Reading a Helical Binder, Edit by Edit: A Minibinder Against a Zinc Ribbon Domain Protein

The target was a zinc ribbon domain-containing protein from Coriobacteriia, and the chain shown may be only one domain of it: MNEITTEERLRIVEELNRTANDSLGGDSLQRALARITGAEDTSWRGVMRRVAELAYRPTTQVQVAPDGKYHCFACGHDGKTDPTCGLNYCEQCGAEVTN

The starting binder was a minibinder of 66 residues: QPSIRRQILRAFMNMILNYIKNNMTGKLSPEQKREFERFSKIAKSGGPTRKAFLEFQKFAEKILEQ

This is the structural model for those sequences.
Amino acid sequence: MNEITTEERLRIVEELNRTANDSLGGDSLQRALARITGAEDTSWRGVMRRVAELAYRPTTQVQVAPDGKYHCFACGHDGKTDPTCGLNYCEQCGAEVTN
Amino acid sequence: QPSIRRQILRAFMNMILNYIKNNMTGKLSPEQKREFERFSKIAKSGGPTRKAFLEFQKFAEKILEQ
Repeated sequence: MNEITTEERLRIVEELNRTANDSLGGDSLQRALARITGAEDTSWRGVMRRVAELAYRPTTQVQVAPDGKYHCFACGHDGKTDPTCGLNYCEQCGAEVTN
Repeated sequence: QPSIRRQILRAFMNMILNYIKNNMTGKLSPEQKREFERFSKIAKSGGPTRKAFLEFQKFAEKILEQ
């Protein structure tokens, strides 16, 4: 399961709003929702669970050391990333980095 | 600026509510029509609380799986 960025969440919001106003493009409502939200389980329960994941994703702040080590203040995880690139998510808890 | 959570839940609710409006209005009971209007108002006012969203999920599942 890849991490979900704020940009991806906003893209999903935009697509949901667009599809609500236009057409499902030949999909059933259930399939359209699964496709747009990225749900692997395409059942209604799976779609609803996926929406909850997108909506209630926690946030965190981290400090990234010069060697790429970081500490997630949400879950306490210590991980490693490229210090020249931004960190978007904690790899352990999936919280979105906001600093 | 509305939170990403509110935006996601609002967008999801709107897609389902518009589908119901366009395809199922003749199939709703009077109680379901009242619930439809209630959830429509919530979506217009910036999106649901967690409790309201759980209620919406039950409402939607019942209608869409009947």

Zinc ribbons are small folds that typically hold a zinc ion with cysteines, but the site here lay earlier in the chain, on helices rich in greasy side chains. In the starting model, binder helix 1 did most of the work. Its Ile4, Ile8, Phe12, Met15 and Ile16 met target residues such as Leu10, Val13, Leu33 and Met48, while Leu9 and Arg5 sat by the target's Ala55 and Tyr56. Binder helix 3 added Arg50 against the target's Tyr56, Gln57 against Met48, and Leu64 against Trp44. Every structure and every binding effect described here was computed; none was measured.

Each trial edited the best design so far, and only an edited design predicted to bind better took its place.

Trial 1 carried two edits, p.Tyr19Lys in helix 1 and p.Gln57Glu in helix 3. Together they were computed to be unfavorable, and the start remained the best design so far. Tyr19 had rested against the target's Leu24 and Leu29, and Gln57 against Met48. The model gave no reliable placement for the edited design, so its new contacts could not be read. One plausible reason is that both edits put charge beside greasy target residues.

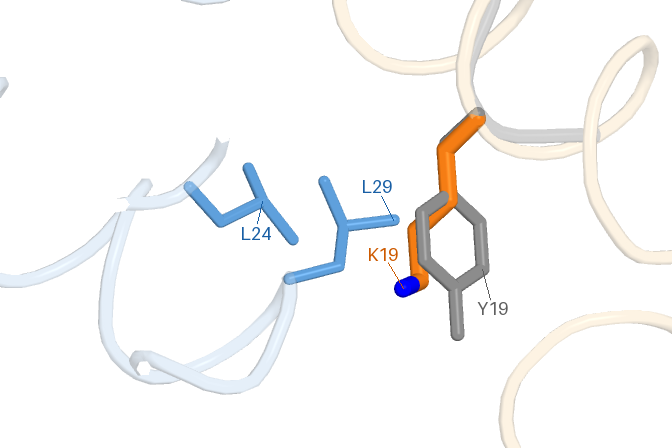
Close-up of p.Tyr19Lys laid onto the earlier design's pose, with the old side chain in gray, the new one in orange, and the target's Leu24 and Leu29 in blue. These views use one predicted model apiece and draw its polar contacts as dashes; the description keeps to bonds found in a majority of the models.

Trial 2 paired p.Ile8Val with p.Asn14Asp, both in helix 1. The predicted effect was negative, so neither edit was kept. Ile8 had been in contact with the target's Arg9, Val13, Leu54 and Ala55, while Asn14 only grazed Asn17 and Ala20. Again the edited pose was too uncertain to interpret. Valine is smaller than isoleucine, so it may have filled this greasy patch less well.

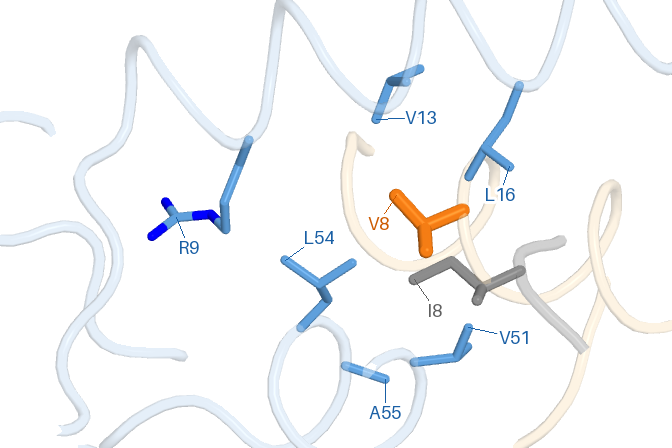
Close-up of p.Ile8Val, with the target's Arg9, Val13, Leu16, Val51, Leu54 and Ala55.

Trial 3 brought p.Met15Arg in helix 1 and p.Leu54Ala in helix 3. This pair was predicted to strengthen binding, and it became the best design so far. Met15 had touched a broad set of target residues, among them Leu16, Leu29, Leu33 and Ile36. Arg15 kept Ala20 and Leu29, bonded through its side chain to the backbone of Thr19, and formed a salt bridge with Asp22. That pairing of opposite charges probably helped. Position 54 had no steady target contact before or after, so its share remained unknown.

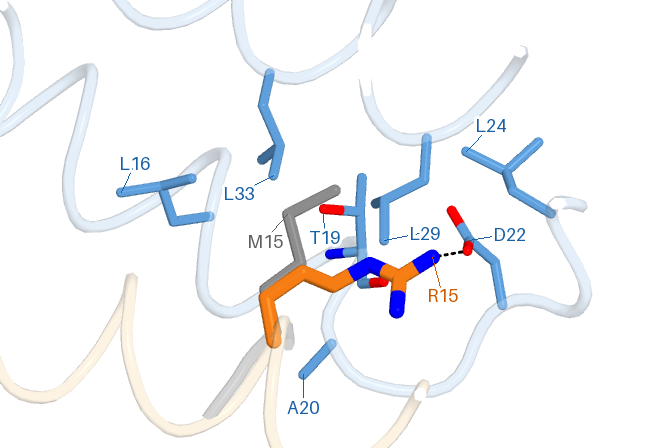
Close-up of p.Met15Arg, with the target's Leu16, Thr19, Ala20, Asp22, Leu24, Leu29 and Leu33.

Trial 4 combined p.Gln7Tyr in helix 1 with p.Ala60Glu in helix 3. Computed binding went down by a large margin, and both edits were dropped. Gln7 had sat against the target's Val13, and Ala60 had come only marginally near Met48. No trustworthy pose emerged for the edited pair. Tyrosine is much bulkier than glutamine and may not have fitted at position 7, though the glutamate could equally have been to blame.

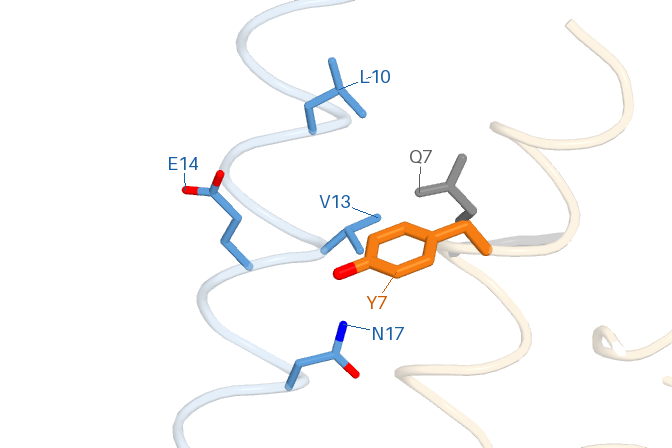
Close-up of p.Gln7Tyr laid onto the earlier design's pose, with the target's Leu10, Val13, Glu14 and Asn17.

Trial 5 edited two neighbors in helix 1, p.Asn18Val and p.Tyr19Met. The predicted effect was essentially nil, and the best design so far stood. Asn18 had used its side chain to bond to the backbone of the target's Ala20 and to Asn21; Val18 touched nothing steadily. Tyr19 had lain against Gly25, Gly26 and Leu29, with a side-chain bond to the backbone of Gly26, whereas Met19 kept only Leu29. Valine cannot make such side-chain bonds, yet their loss did not show in the overall prediction.

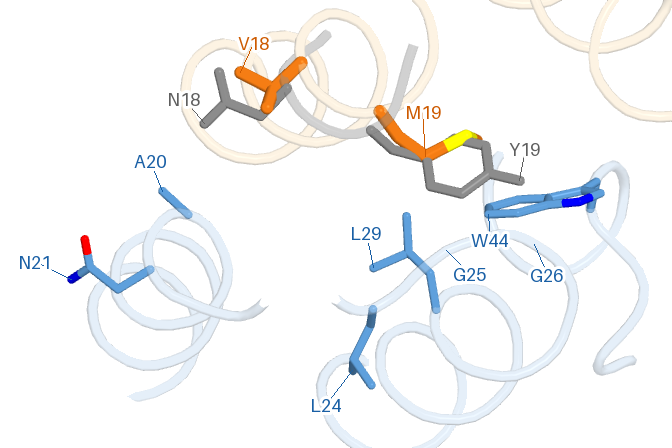
Close-up of p.Tyr19Met and p.Asn18Val, with the target's Ala20, Asn21, Leu24, Gly25, Gly26, Leu29 and Trp44.

Trial 6 held p.Arg5Lys and p.Ala11Leu, both in helix 1. The pair was computed to be strongly favorable, and the edited design became the best so far. Arg5 had contacted the target's Ala55 and Tyr56; Lys5 kept Ala55 and reached Arg9, despite the like charges. Ala11 had touched Leu16, and Leu11 reached Val13 and Asn17 as well. The larger greasy side chain probably suited that patch, but the two edits were never separated. Elsewhere, the backbone of Pro48 gained a hydrogen bond to the target's Tyr56, while Asn18 lost its bond to Ala20.

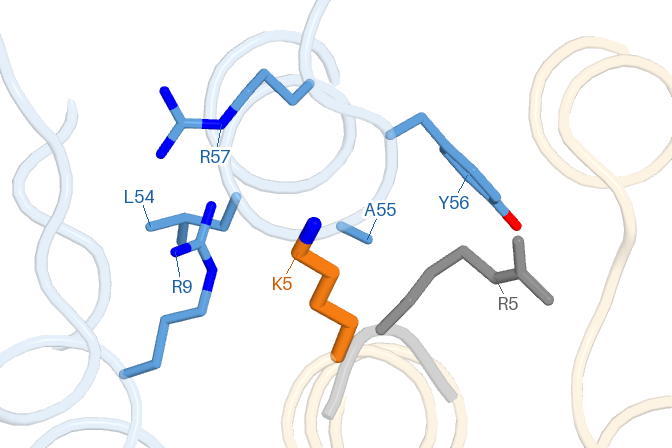
Close-up of p.Arg5Lys, with the target's Arg9, Leu54, Ala55, Tyr56 and Arg57.

Trial 7 joined p.Tyr19Gln in helix 1 to p.Pro48Asn in the loop before helix 3. It was predicted to weaken binding greatly, so the design from trial 6 stayed in place. Gln19 kept the target's Leu29 but lost Gly25, Gly26 and the bond to Gly26. Asn48 no longer had its backbone bond to Tyr56, and neighboring Thr49 and Arg50 lost their bonds to that residue too. The broad loss around Tyr56 may explain much of the drop.

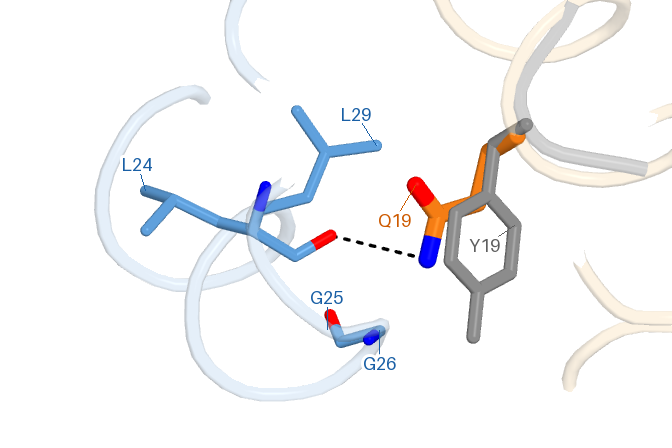
Close-up of p.Tyr19Gln, with the target's Leu24, Gly25, Gly26 and Leu29.

Trial 8 placed p.Arg50Asn and p.Phe53Gln in helix 3. Computed binding fell, and neither edit was carried forward. Arg50 had rested against the target's Tyr56 and bonded to its backbone; Asn50 had no steady contact. Phe53 had covered Met48, Val51, Ala52 and Tyr56, while Gln53 only brushed Val51. Swapping a large aromatic side chain for a polar one probably cost greasy contact here.

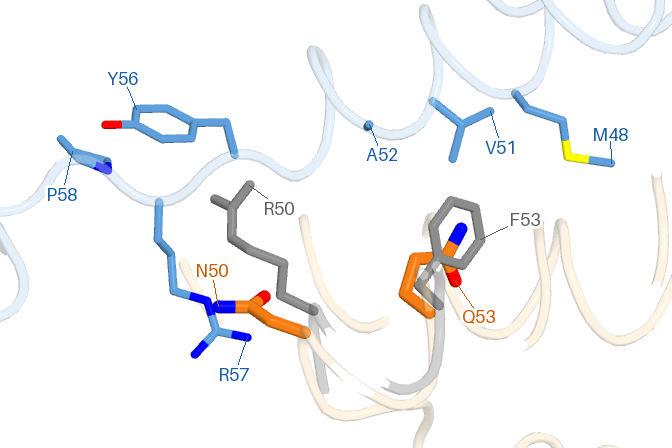
Close-up of p.Phe53Gln and p.Arg50Asn, with the target's Met48, Val51, Ala52, Tyr56, Arg57 and Pro58.

Trial 9 matched p.Ile4Leu in helix 1 with p.Gln57Ser in helix 3. The predicted effect was positive, and this became the best design so far. Leu4 touched the same target residues as Ile4, Arg9 and Leu10. Ser57 stayed against Met48, as Gln57 had, and nearby Glu61 now reached Met48 too. Such small changes in contact did not really explain the gain, nor did they show which edit mattered.

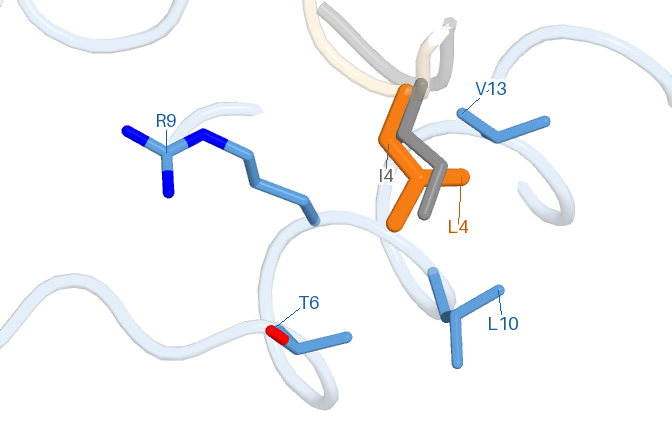
Close-up of p.Ile4Leu, with the target's Thr6, Arg9, Leu10 and Val13.

Trial 10 introduced p.Phe12Leu in helix 1 and p.Arg50Gln in helix 3. Together they were computed to be highly unfavorable, and the design from trial 9 stood. Phe12 had met the target's Leu33, Val47, Met48 and Val51; Leu12 kept only Val51 and picked up Leu16. Gln50 still touched Tyr56, but its side-chain bond moved to the backbone of Arg57. Losing the broad aromatic ring at position 12 was a likely part of the cost.

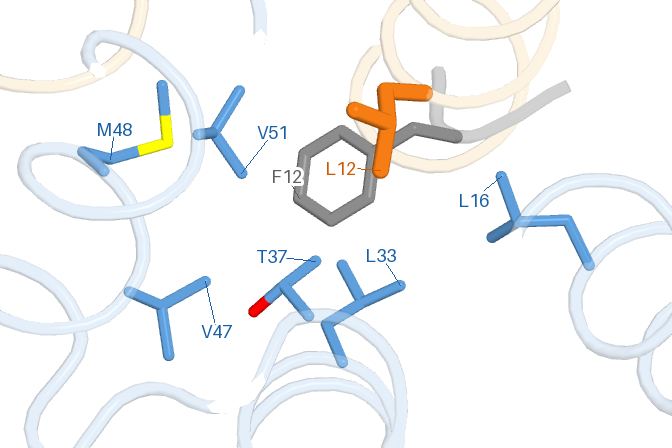
Close-up of p.Phe12Leu, with the target's Leu16, Leu33, Thr37, Val47, Met48 and Val51.

Trial 11 set p.Ile8Phe in helix 1 beside p.Pro48Tyr in the loop. Computed binding went down sharply, and the best design so far was unchanged. Phe8 kept Ile12 and Val13 and added the target's Leu16, Val51, Leu54 and Ala55, but it gave up Arg9. Tyr48 retained the backbone bond to Tyr56. More contact did not mean a better prediction; perhaps the larger ring disturbed its surroundings, since Lys5 also lost its contact with Arg9.

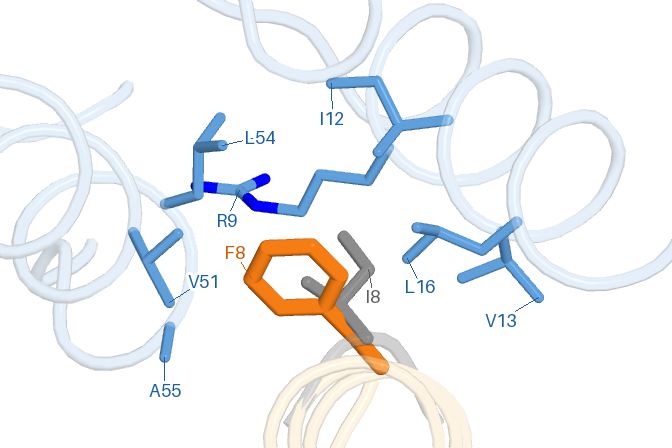
Close-up of p.Ile8Phe, with the target's Arg9, Ile12, Val13, Leu16, Val51, Leu54 and Ala55.

Trial 12 returned to p.Tyr19Met, this time with p.Ser57Val in helix 3. The pair was predicted to weaken binding by a wide margin and was not kept. Met19 held on to the target's Gly26 and Leu29 but lost Gly25 and the side-chain bond to Gly26. Val57 still sat against Met48. Elsewhere, Ile16 let go of Leu33 and Met48, and Phe53 of Met48, losses of greasy contact that may have mattered more than the new salt bridge from Glu61 to Arg45.

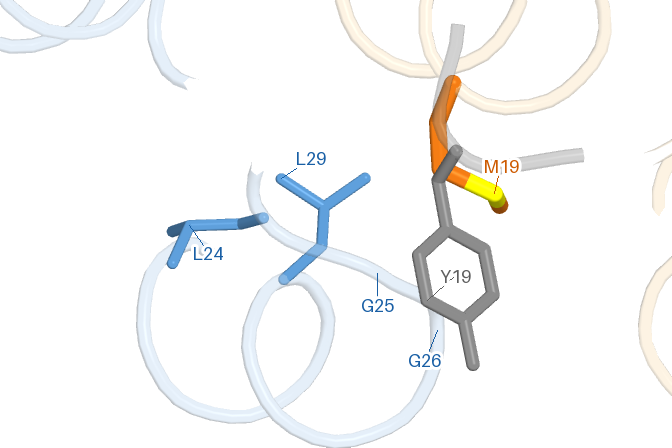
Close-up of p.Tyr19Met, with the target's Leu24, Gly25, Gly26 and Leu29.

Trial 13 tested p.Ile8Met together with p.Tyr19His, both in helix 1. Their predicted effect was negative, and the best design so far remained. Met8 exchanged the target's Arg9 for Leu54 and Ala55 while keeping Ile12 and Val13. His19 kept Gly25 and Leu29 but lost Gly26, and its side-chain bond shifted to the backbone of Leu24. Glu61 also gained a salt bridge with Arg45. These contacts were traded more than lost, so they did not account for the result.

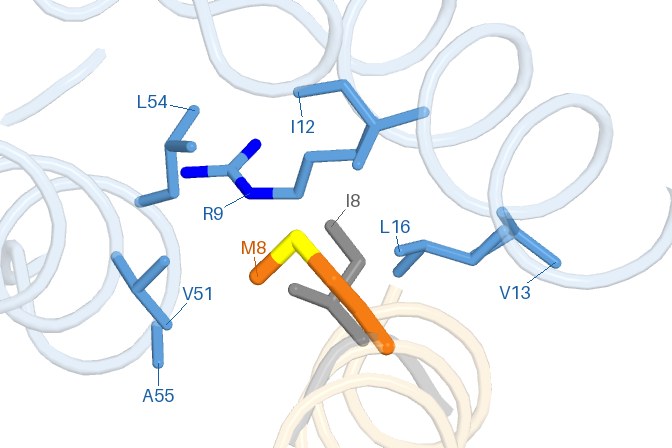
Close-up of p.Ile8Met, with the target's Arg9, Ile12, Val13, Leu16, Val51, Leu54 and Ala55.

Trial 14 coupled p.Ile16Val in helix 1 with p.Leu64Glu near the end of helix 3. Computed binding dropped, and both edits were set aside. Ile16 had touched the target's Leu33 and Met48; Val16 met Trp44 instead. Glu64 stayed against Trp44, as Leu64 had. The smaller valine probably filled the space near Leu33 and Met48 less well, although a charge beside Trp44 may have contributed.

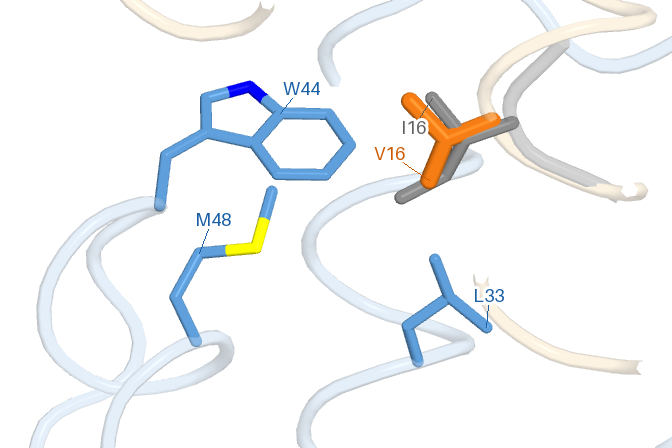
Close-up of p.Ile16Val, with the target's Leu33, Trp44 and Met48.

Trial 15 included p.Arg15Ile in helix 1 and p.Ser57Met in helix 3. This was computed to be unfavorable, so Arg15 and Ser57 stayed. Arg15 had bonded through its side chain to the backbones of the target's Thr19 and Asp22. Ile15 gained greasy contact with Leu16 and Leu33 but could not make those bonds, a likely cost. Met57 still touched Met48, while Ile16 lost both Leu33 and Met48.

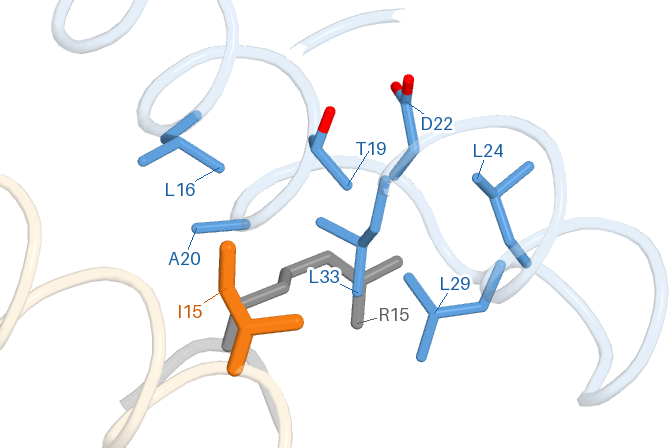
Close-up of p.Arg15Ile, with the target's Leu16, Thr19, Ala20, Asp22, Leu24, Leu29 and Leu33.

Trial 16 featured p.Pro48Arg in the loop and p.Glu61Asp in helix 3. The two were predicted to weaken binding, leaving the best design so far as it was. Arg48 had no steady contact, and the backbone bonds from positions 48 and 49 to the target's Tyr56 both disappeared. Asp61 kept Arg45 but lost Met48, perhaps because its side chain is shorter.

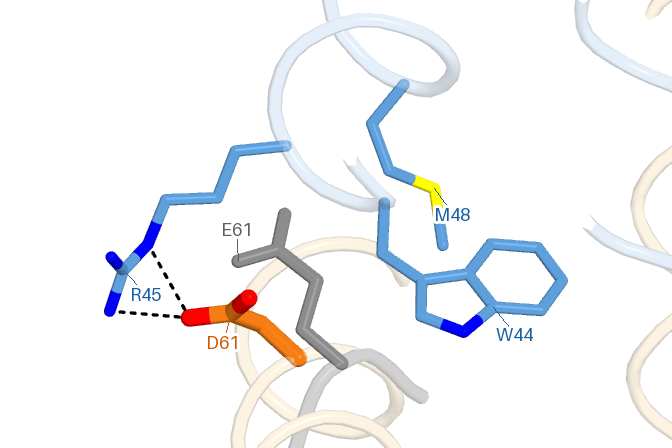
Close-up of p.Glu61Asp, with the target's Trp44, Arg45 and Met48.

Trial 17 united p.Leu9Tyr in helix 1 and p.Arg50Met in helix 3. Computed binding went down heavily, and neither edit survived. Tyr9 kept the target's Ala55 and Tyr56, added Val51 and Ala52, and bonded to the backbone of Ala52. Met50 still touched Tyr56 but lacked the polar group to keep Arg50's side-chain bond to its backbone, which may have hurt. Ile16 also lost Leu33 and Met48.

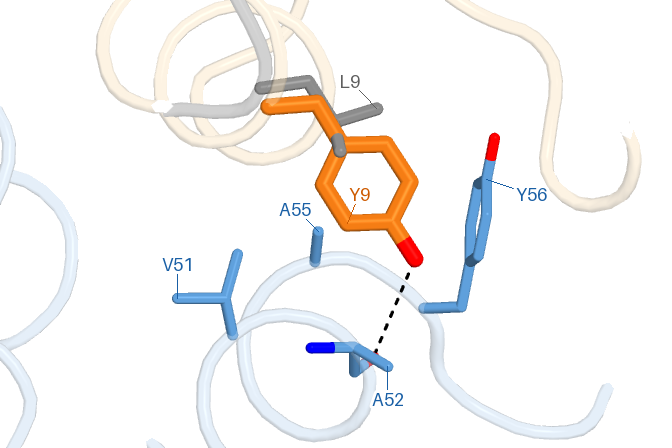
Close-up of p.Leu9Tyr, with the target's Val51, Ala52, Ala55 and Tyr56.

Trial 18 involved p.Leu9Phe in helix 1 and p.Phe56Ile in helix 3. The predicted effect was negative, and the design from trial 9 still led. Leu9 had sat firmly against the target's Ala55 and Tyr56, which Phe9 only skimmed. Phe56 had touched Met48, whereas Ile56 had no steady contact, possibly because it is smaller and lacks the ring.

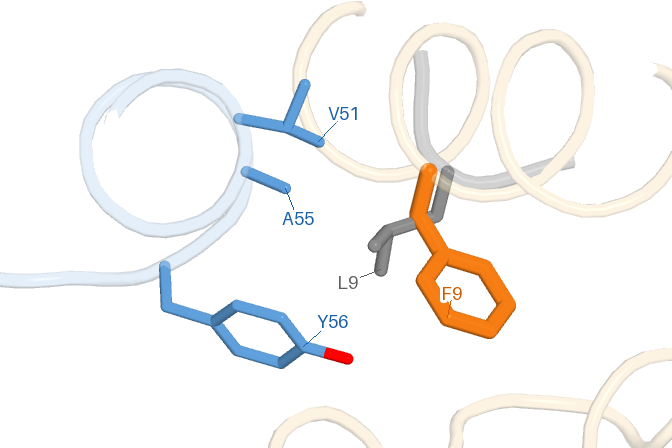
Close-up of p.Leu9Phe, with the target's Val51, Ala55 and Tyr56.

Trial 19 altered helix 3 twice, with p.Phe56Asp and p.Glu61Leu. The pair was computed to be very unfavorable and was rejected. Phe56 had rested against the target's Met48, and Glu61 against Arg45 and Met48. The edited design had no dependable pose, so its contacts said little. A charged aspartate in place of a greasy ring near Met48 was a likely problem.

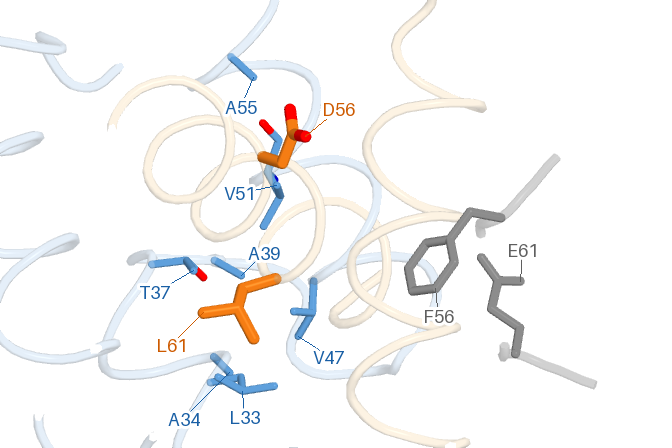
Close-up of p.Glu61Leu and p.Phe56Asp laid onto the earlier design's pose, with the target's Leu33, Ala34, Thr37, Ala39, Val47, Val51 and Ala55.

The best design overall was therefore the one from trial 9, predicted to bind far better than the start. It carried p.Ile4Leu, p.Arg5Lys, p.Ala11Leu, p.Met15Arg, p.Leu54Ala and p.Gln57Ser: QPSLKRQILRLFMNRILNYIKNNMTGKLSPEQKREFERFSKIAKSGGPTRKAFAEFSKFAEKILEQ

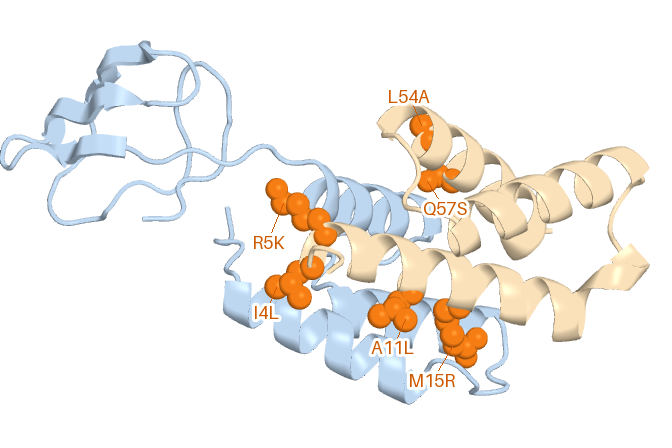
The whole final complex, with the target in pale blue, the binder in pale orange, and the side chains that differ from the start as orange spheres.

What, then, did this target want from a binder? The predictions favored a greasy face on helix 1: leucine at 4, 9 and 11, isoleucine at 8 and 16, and phenylalanine at 12. Size and shape seemed to matter as well as greasiness. Valine, phenylalanine and methionine all lost at position 8, as did tyrosine and phenylalanine at position 9, though always beside a second edit.

At the edge of that face, the predictions favored arginine at 15, near the target's Thr19 and Asp22, over both methionine and isoleucine. They also favored lysine at 5, but only as part of a pair with Leu11. Tyr19 was never improved upon, although methionine there came out level once, so its importance remained uncertain.

On helix 3, they favored Phe53 and Phe56 around the target's Met48, a small serine at 57, and Glu61 close to Arg45 and Met48. Arg50 and the loop at Pro48 were best left alone, since every design that changed them fell back. Both lay by the target's Tyr56, yet keeping the backbone bond there did not rescue Tyr48.

The things to avoid, on these predictions, were polar or charged replacements for the greasy residues facing Met48, and larger side chains added simply to gain contact. Because every trial changed two residues at once, these remained lessons about pairs, and suggestions about single positions.